The surface we are looking at was built mostly from helices, with oily side chains lying among acidic and basic ones. It belonged to a bacterial YkgJ family cysteine cluster protein, and a minibinder of 94 residues lay across it. Every structure here was a prediction, and every verdict on binding was computed from those structures rather than measured.

The target's sequence was MTDLEFEELCIRCGGCCGSFDGNPCEHLRRDEKGLCYCAIYENRFGWHKTVSRRELECVPIIEKLTEEWIGEHVCAYKRKFEKN

The binder started as GSSARRRARRARLLRKLIKAIRKNKKFRKSLIKNFLRAVKSGKVKGKNMPELAEMAAEVLETGEGIDEFVEQSLDNLDNIIEFFLSQLRAFLAQ

Predicted complex (target, then binder):
């Protein structure tokens, strides 16, 4: 499976970036259709700040699946893992 | 040093991977089978890897001995994690 094919599984809910949280990553954005994206997508990995200025580390989504977050049940990757 | 810090980070990831894997019985069974097969065939290499693969199977099946397995795996963390993640990616692609 290519990295592109894997990335296309994402429904861009933004939950792993805190879209369902009162304190999301400062780089979280929404497009005109309401889909979430990262303002610094090409440089997203590493340490960033939330809107309340707490630290957050962005890692590849496959590694993030080991974590829990508000709204995680909406994440396409989590849903596929939990359903199967 | 920074290599010790990286190793500690990878060890934490492996512990979390094991716990997450245990939450999905279908994936857990498939992973155990594929990991044992991959180690026997030489596709996954490392110091004492056959013994580690048997430990991994027991830990994934029972949930017991996670910390001991991670400690025994310190020289092989990247190889084990990469295999587990590759299997998880394949599982999600189905």
């Amino acid at each position: 499976m290519t990295d592109l094919e894997f990335e296309e599984l994402c429904i861009r809910c933004g939950g792993c970036c805190g879209s369902f949280d009162g304190n999301p990553c400062e780089h979280l954005r929404r497009d005109e259709k309401g889909l979430c994206y990262c303002a610094i997508y090409e440089n997203r990995f590493g340490w960033h700040k939330t809107v309340s200025r707490r630290e957050l580390e962005c890692v590849p989504i496959i590694e993030k699946l080991t974590e829990e977050w508000i709204g995680e049940h909406v994440c396409a990757y989590k849903r596929k893992f939990e359903k199967n | 040093g920074s290599s010790a810090r990286r190793r500690a980070r990878r060890a934490r990831l492996l512990r979390k991977l094991i716990k997450a894997i245990r939450k999905n019985k279908k994936f857990r069974k498939s992973l155990i089978k594929n990991f044992l097969r991959a180690v026997k065939s030489g596709k996954v290499k490392g110091k004492n890897m056959p013994e580690l693969a048997e430990m991994a199977a027991e830990v994934l099946e029972t949930g017991e001995g996670i910390d001991e397995f991670v400690e025994q795996s310190l020289d092989n963390l990247d190889n084990i994690i990469e295999f587990f993640l590759s299997q998880l990616r394949a599982f999600l692609a189905q």

The binder's first helix ran along the target's Glu57, Glu63, Thr66 and Glu67, while its fifth helix covered Phe6, Ile62, Lys80 and Phe81. A script chose mutations, and each variant was compared with the working design, the best one up to that point.

With R10K and L92S, the predicted grip on the target was far looser than before. In the binder's first helix, Arg10 had formed a salt bridge with the target's Glu63. In its fifth, Leu92 had rested against Phe6, Lys80 and Phe81. No reliable pose emerged for the variant. Lysine keeps the charge while serine gives up most of an oily side chain, so L92S was the likelier culprit, though this pair could not prove it.

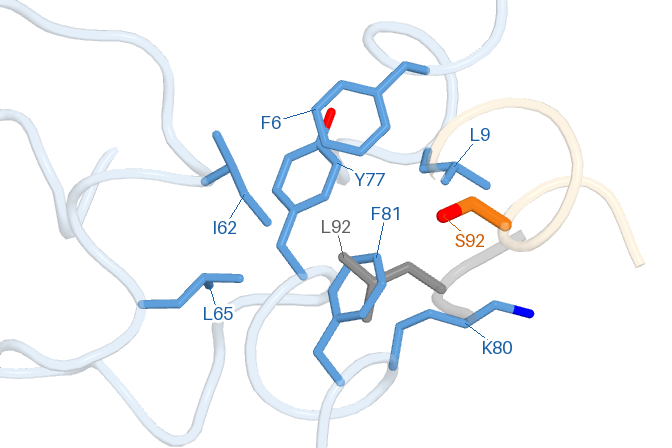
L92S, with the old side chain in gray, the new one in orange, and target residues including Phe6, Lys80 and Phe81 in blue. The close-ups each come from a single predicted structure, whose polar contacts are dashed; the description keeps to bonds found in a majority of the models.

For K23R with A93P, the computed verdict was a poorer binder. The binder's Lys23, in the first helix, had only grazed the target's Glu68, and Ala93, at the end of the fifth, had touched Met1. The variant's placement was uncertain. Proline lacks the backbone hydrogen a helix uses, so it may have disturbed that end.

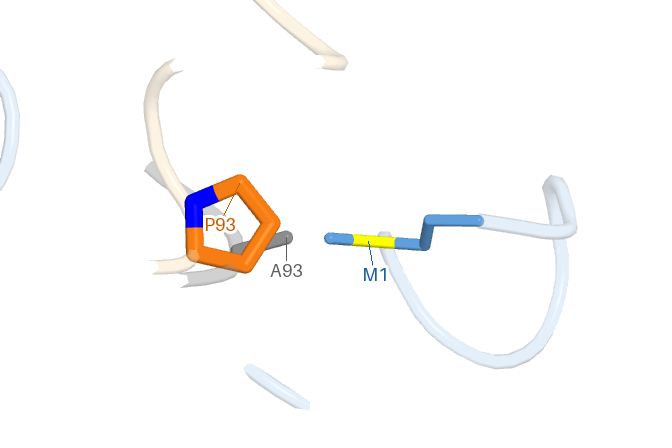
A93P beside the target's Met1.

The modeled complex suggested that F27M with F91L loosened binding, although the pose was doubtful. Both binder phenylalanines, one in the second helix and one in the fifth, had leaned on the target's Phe81, and Phe91 had also reached Asn84. Removing both rings may have left Phe81 poorly covered.

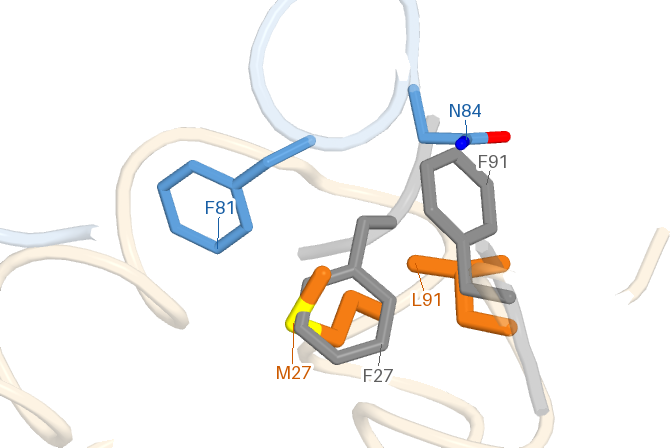
F27M and F91L with the target's Phe81 and Asn84.

K23M with N24Y gave a much looser predicted grip. The binder's Asn24, in the loop after the first helix, had touched the target's Phe81 and hydrogen-bonded to its backbone, whereas Lys23 had hardly engaged. A bulky tyrosine may not have suited that turn, but without a trustworthy pose the cause stayed open.

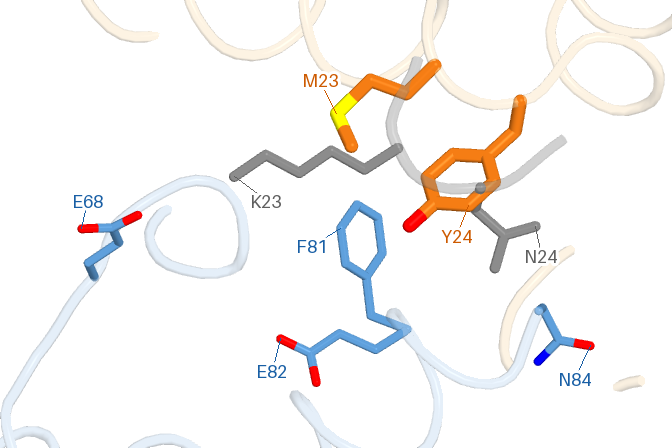
K23M and N24Y near the target's Glu68, Phe81 and Glu82.

R9K with L13S, both in the first helix, was predicted to impair the binder. Lys9 kept the salt bridge that arginine had made with the target's Glu57. Ser13, however, lost leucine's contact with Glu63, and the binder's Lys16 stopped nestling against Glu67. Serine was probably too short to reach the target.

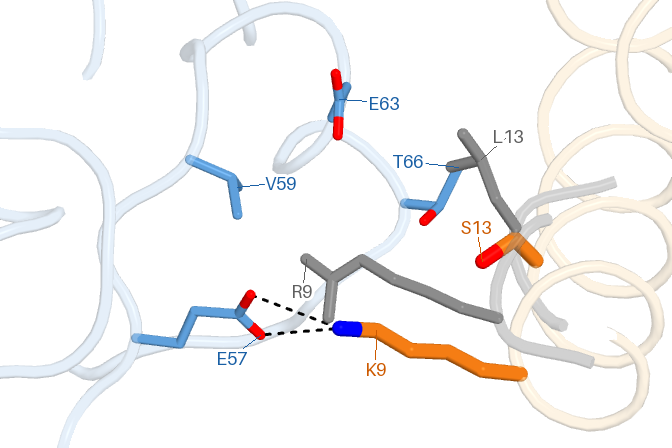
R9K and L13S with the target's Glu57, Glu63 and Thr66.

The model suggested that L92Q, on its own, greatly loosened binding, and it offered no dependable pose. Glutamine is near leucine in size but ends in a polar amide. The hollow by the target's Phe6 and Phe81 apparently needed something hydrophobic.

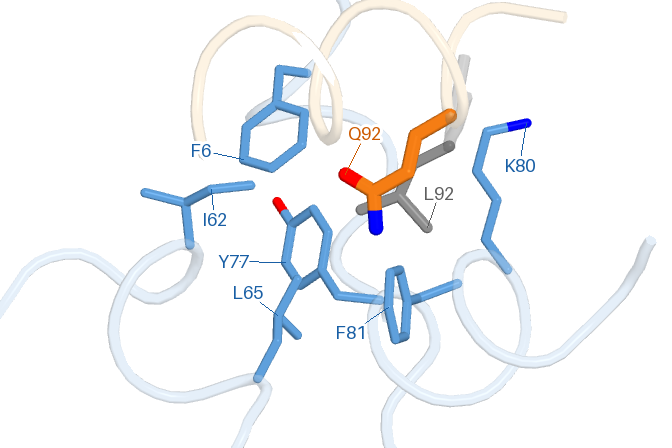
L92Q among the target's Phe6, Tyr77, Lys80 and Phe81.

With K26R and Q94H, the expected grip was about the same as before. In the binder's second helix, Arg26 hydrogen-bonded to the backbone of the target's Asn84, which lysine had only brushed, and the backbone of the binder's Phe91 bonded to Asn84 too. At the binder's tail, His94 lost the backbone bond that glutamine had made with Lys80. Gains and losses may have cancelled.

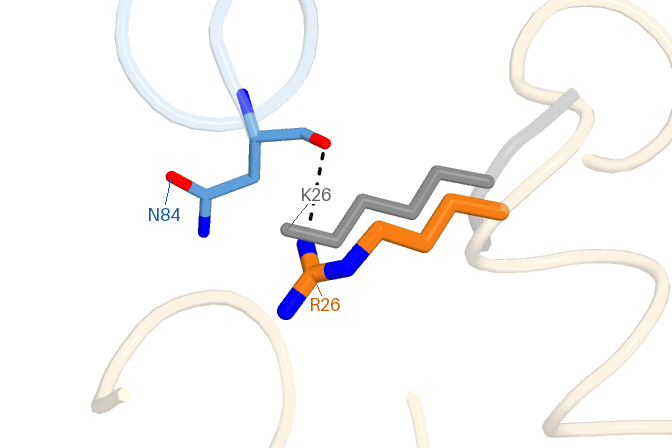
K26R beside the target's Asn84.

For L85K, the computed verdict was a roughly equivalent binder. In the fifth helix, the lysine lay against the target's Ile62 and Glu63 as leucine had, and added a salt bridge to Glu63, while the binder's Leu88 picked up Leu65. Lysine's carbon stem can stand in for leucine, but exposed salt bridges often earn little because water competes for both charges. The starting sequence remained the working design.

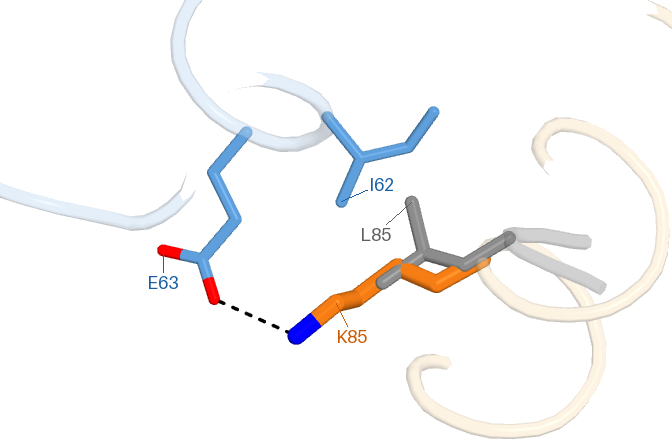
L85K with the target's Ile62 and Glu63.

The modeling indicated that F91L with L92F loosened binding. These neighbors in the fifth helix had both touched the target's Phe81, and exchanging their side chains left no convincing pose. The composition was unchanged, so the placement of ring and branch seemed to matter.

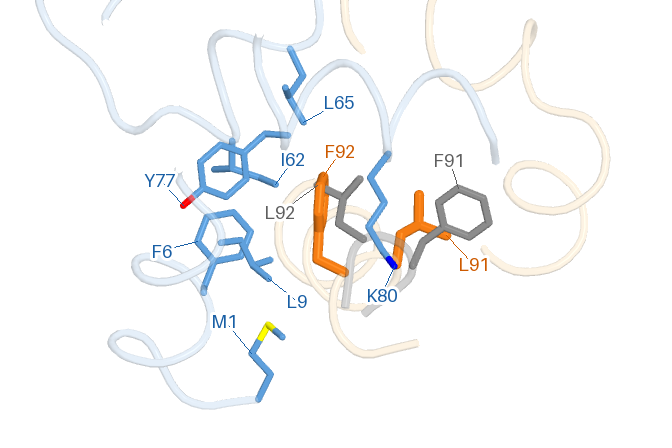
F91L and L92F near the target's Phe6, Tyr77 and Lys80.

With L85K and L92I, the predicted grip was far tighter, and this variant became the working design. Lys85 again paired with the target's Glu63. Ile92 kept leucine's contacts with Phe6, Lys80 and Phe81 and added Tyr77. The backbones of the binder's Phe91 and Ile92 bonded to Asn84, Gln94 let go of Lys80, and Ala20 met Thr66. Since L85K alone had changed little, isoleucine made the difference, at least alongside Lys85. Branching closer to the backbone, it may have fitted the hollow better.

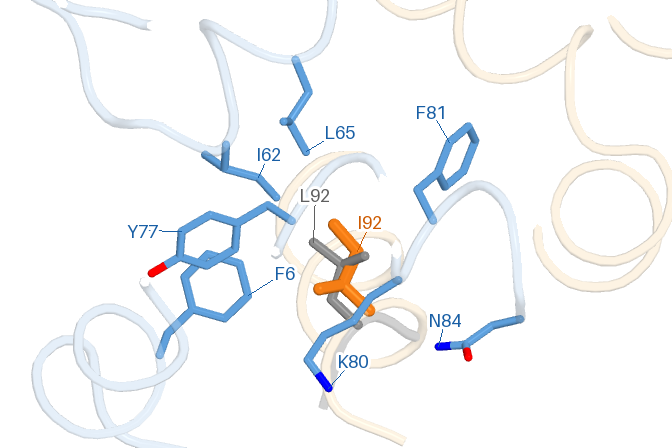
L92I with the target's Phe6, Tyr77, Lys80, Phe81 and Asn84.

I92W was predicted to make a badly impaired binder. Tryptophan reached further than isoleucine, adding the target's Leu9, Ile62 and Leu65 and a hydrogen bond to the backbone of Tyr77. But in the binder's first helix, Arg10 lost its salt bridge with Glu63, and Lys16 lost contact with Thr66 and Glu67. The large ring seemed to gain locally while shifting the rest of the binder.

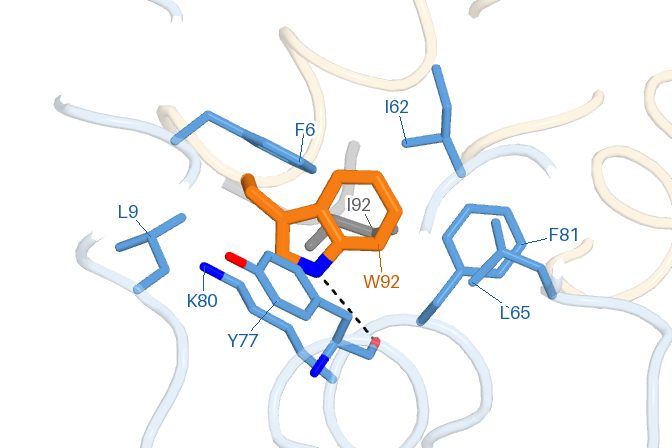
I92W among the target's Phe6, Leu9, Ile62, Leu65 and Tyr77.

The modeled complex suggested that L13R with L88M loosened binding considerably. The binder's Arg13 added a salt bridge to the target's Glu63, and Met88, in the fifth helix, added Leu65 to leucine's contacts with Ile62 and Phe81. Meanwhile the binder's Arg10 lost Glu63, and Lys16 drew back from Thr66 and Glu67. Arg13 may merely have displaced Arg10, though either mutation could have caused the decline.

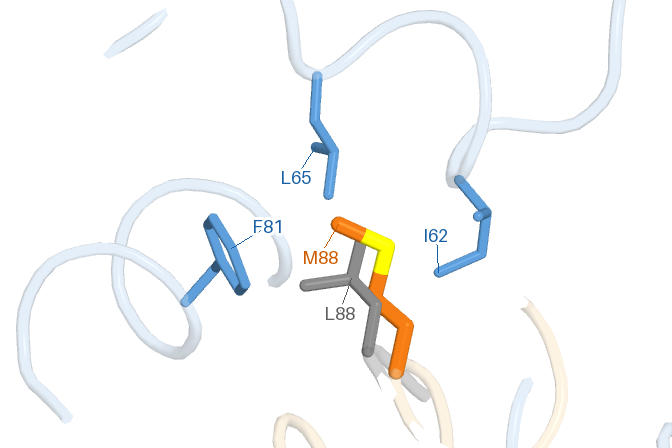
L88M with the target's Ile62, Leu65 and Phe81.

N24H with K85N left the computed grip far looser. In the binder's loop, His24 kept asparagine's hold on the target's Phe81 and also bonded to Asn84. The shorter, uncharged Asn85 still touched Ile62 but gave up Glu63. Elsewhere, the binder's Leu17 left Thr66, Phe27 left Phe81, and Phe91 lost its bond to Asn84. New contacts from the binder's Ala20 and Ile92 apparently could not compensate.

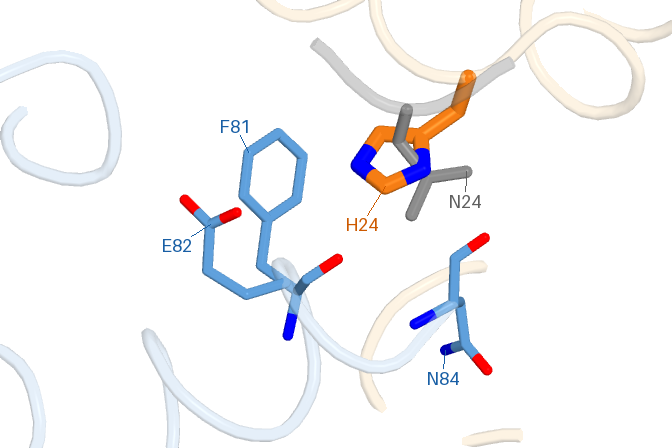
N24H beside the target's Phe81, Glu82 and Asn84.

For L13Y, the computed verdict was an improved binder, and it became the working design. Leucine, in the first helix, had touched the target's Glu63, and tyrosine spanned both Glu63 and Thr66. A broad, uncharged ring with a polar tip plausibly suited this partly exposed patch.

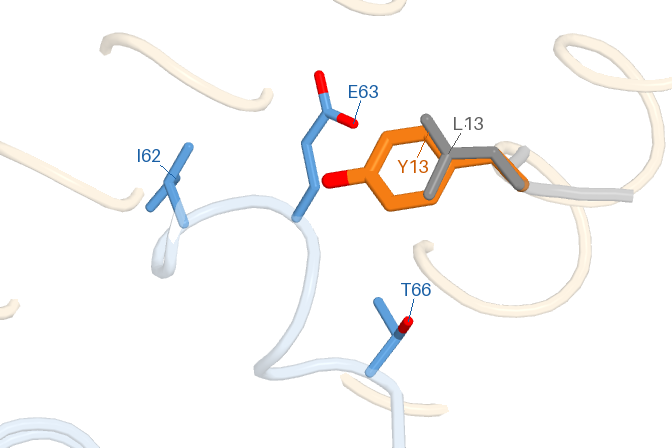
L13Y with the target's Ile62, Glu63 and Thr66.

The model suggested that I92L, restoring the original residue, loosened binding sharply. Leucine touched the same Phe6, Tyr77, Lys80 and Phe81 on the target, and the binder's Gln94 regained Lys80. Yet the hydrogen bonds to Asn84 from binder positions 26, 91 and 92 disappeared, as did the salt bridge from the binder's Lys23 to Glu68. Isoleucine's advantage therefore seemed to lie in how it seated the surrounding chain.

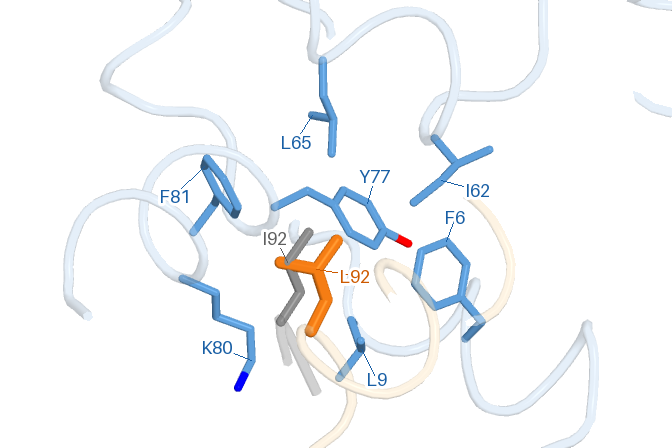
I92L among the target's Phe6, Tyr77, Lys80 and Phe81.

With K26R and I92L together, the predicted grip was much looser. The binder's Arg26 kept lysine's bond to the target's Asn84 and lay closer against it. Leu92, though, lacked isoleucine's contacts with Tyr77 and Asn84, and the binder's Lys85 slipped off Ile62. Arginine did not rescue the leucine.

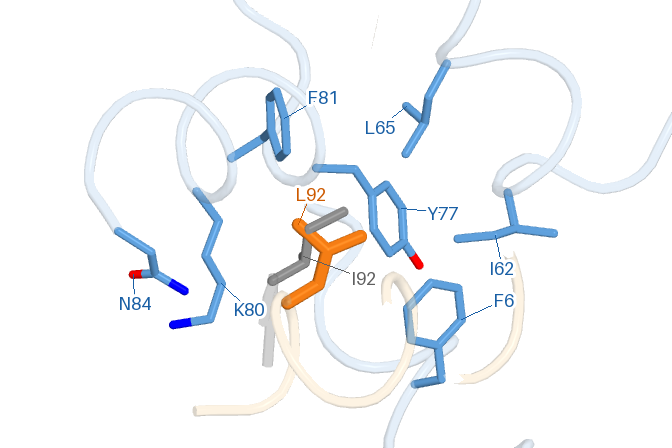
I92L with the target's Tyr77, Phe81 and Asn84.

F27Y with R89I was expected to impair the binder severely, and no credible pose was found. The binder's Phe27 had rested on the target's Phe81, while Arg89, in the fifth helix, had paired with Asp3 and lain across Phe6 and Ile62. Isoleucine cannot form that salt bridge, and tyrosine brought a hydroxyl to an oily contact. Either could have been costly.

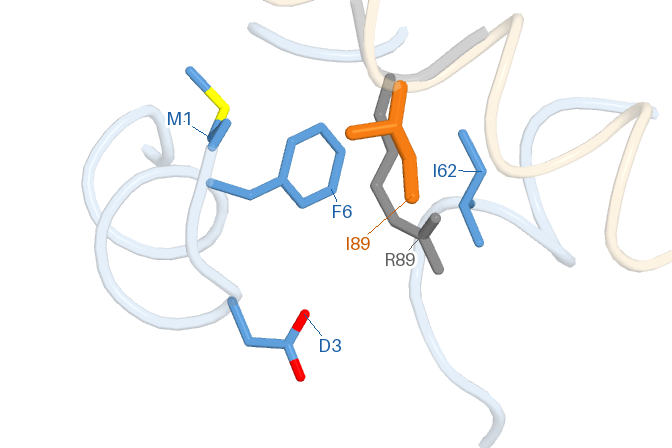
R89I near the target's Asp3, Phe6 and Ile62.

The modeled complex suggested that A20F with N24K tightened binding, and this became the working design. In the first helix, Ala20 had touched only the target's Thr66, whereas phenylalanine also reached Leu65 and Phe81. Lys24 stayed against Phe81 but moved the loop's hydrogen bond to the backbone of Glu82. The binder's Gln94 settled on Asn84, and Lys16 left Thr66. The ring probably filled spare hydrophobic space and the flexible lysine suited the acidic edge, but their contributions were not separated.

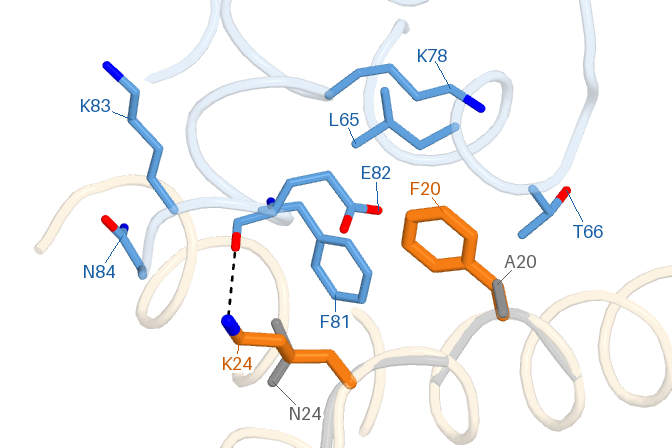
A20F and N24K with the target's Leu65, Thr66, Phe81 and Glu82.

With K23L and F91M, the predicted grip was essentially no tighter or looser. The binder's Leu23 settled on the target's Phe81, which lysine had only skimmed, and Met91 preserved phenylalanine's contacts with Phe81 and Asn84. The binder's Tyr13 lost Thr66. A ring was apparently dispensable at position 91 in this setting, and the working design stayed as it was.

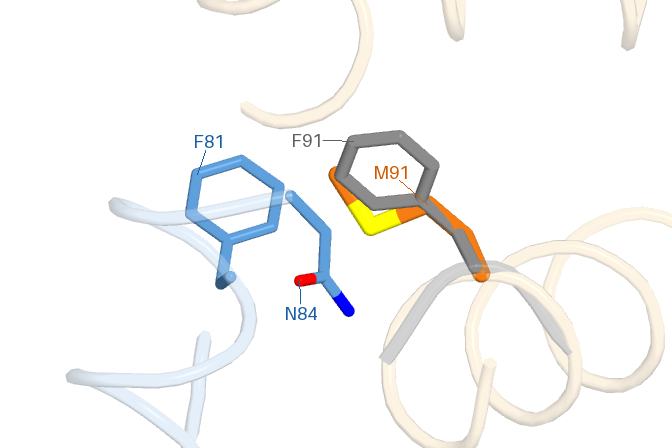
F91M with the target's Phe81 and Asn84.

The best design thus carried L13Y, A20F, N24K, L85K and L92I. It was predicted to bind far better than the start, with a confidently modeled interface.

Its sequence was GSSARRRARRARYLRKLIKFIRKKKKFRKSLIKNFLRAVKSGKVKGKNMPELAEMAAEVLETGEGIDEFVEQSLDNLDNIIEFFKSQLRAFIAQ

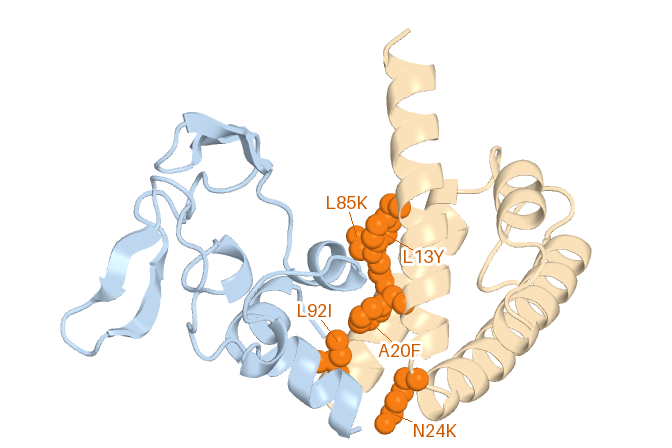
The whole final complex, with the target in pale blue, the binder in pale orange, and the side chains that differ from the start as orange spheres.

So what did this target want? The predictions favored a hydrophobic center around its Phe6, Ile62, Leu65, Tyr77 and Phe81, covered by the binder's Phe20, Phe27, Leu88, Phe91 and Ile92. Position 92 gave the clearest lesson: isoleucine did best, while leucine, polar glutamine and bulky tryptophan each fell well short. Position 91 accepted methionine alongside Leu23, though both variants with leucine there fared worse.

Around that center, the predictions favored tyrosine at binder position 13, over the target's Glu63 and Thr66, and lysine at 24 in company with Phe20. The design also kept long, positive side chains at 9, 16, 85 and 89, facing the target's Glu57, Glu67, Glu63 and Asp3. The models counseled against polar or oversized residues in the central hollow and, more tentatively, against short ones at 13 and 85 or proline at 93. Above all, they gave little reward for new contacts that came with the first helix losing part of its hold.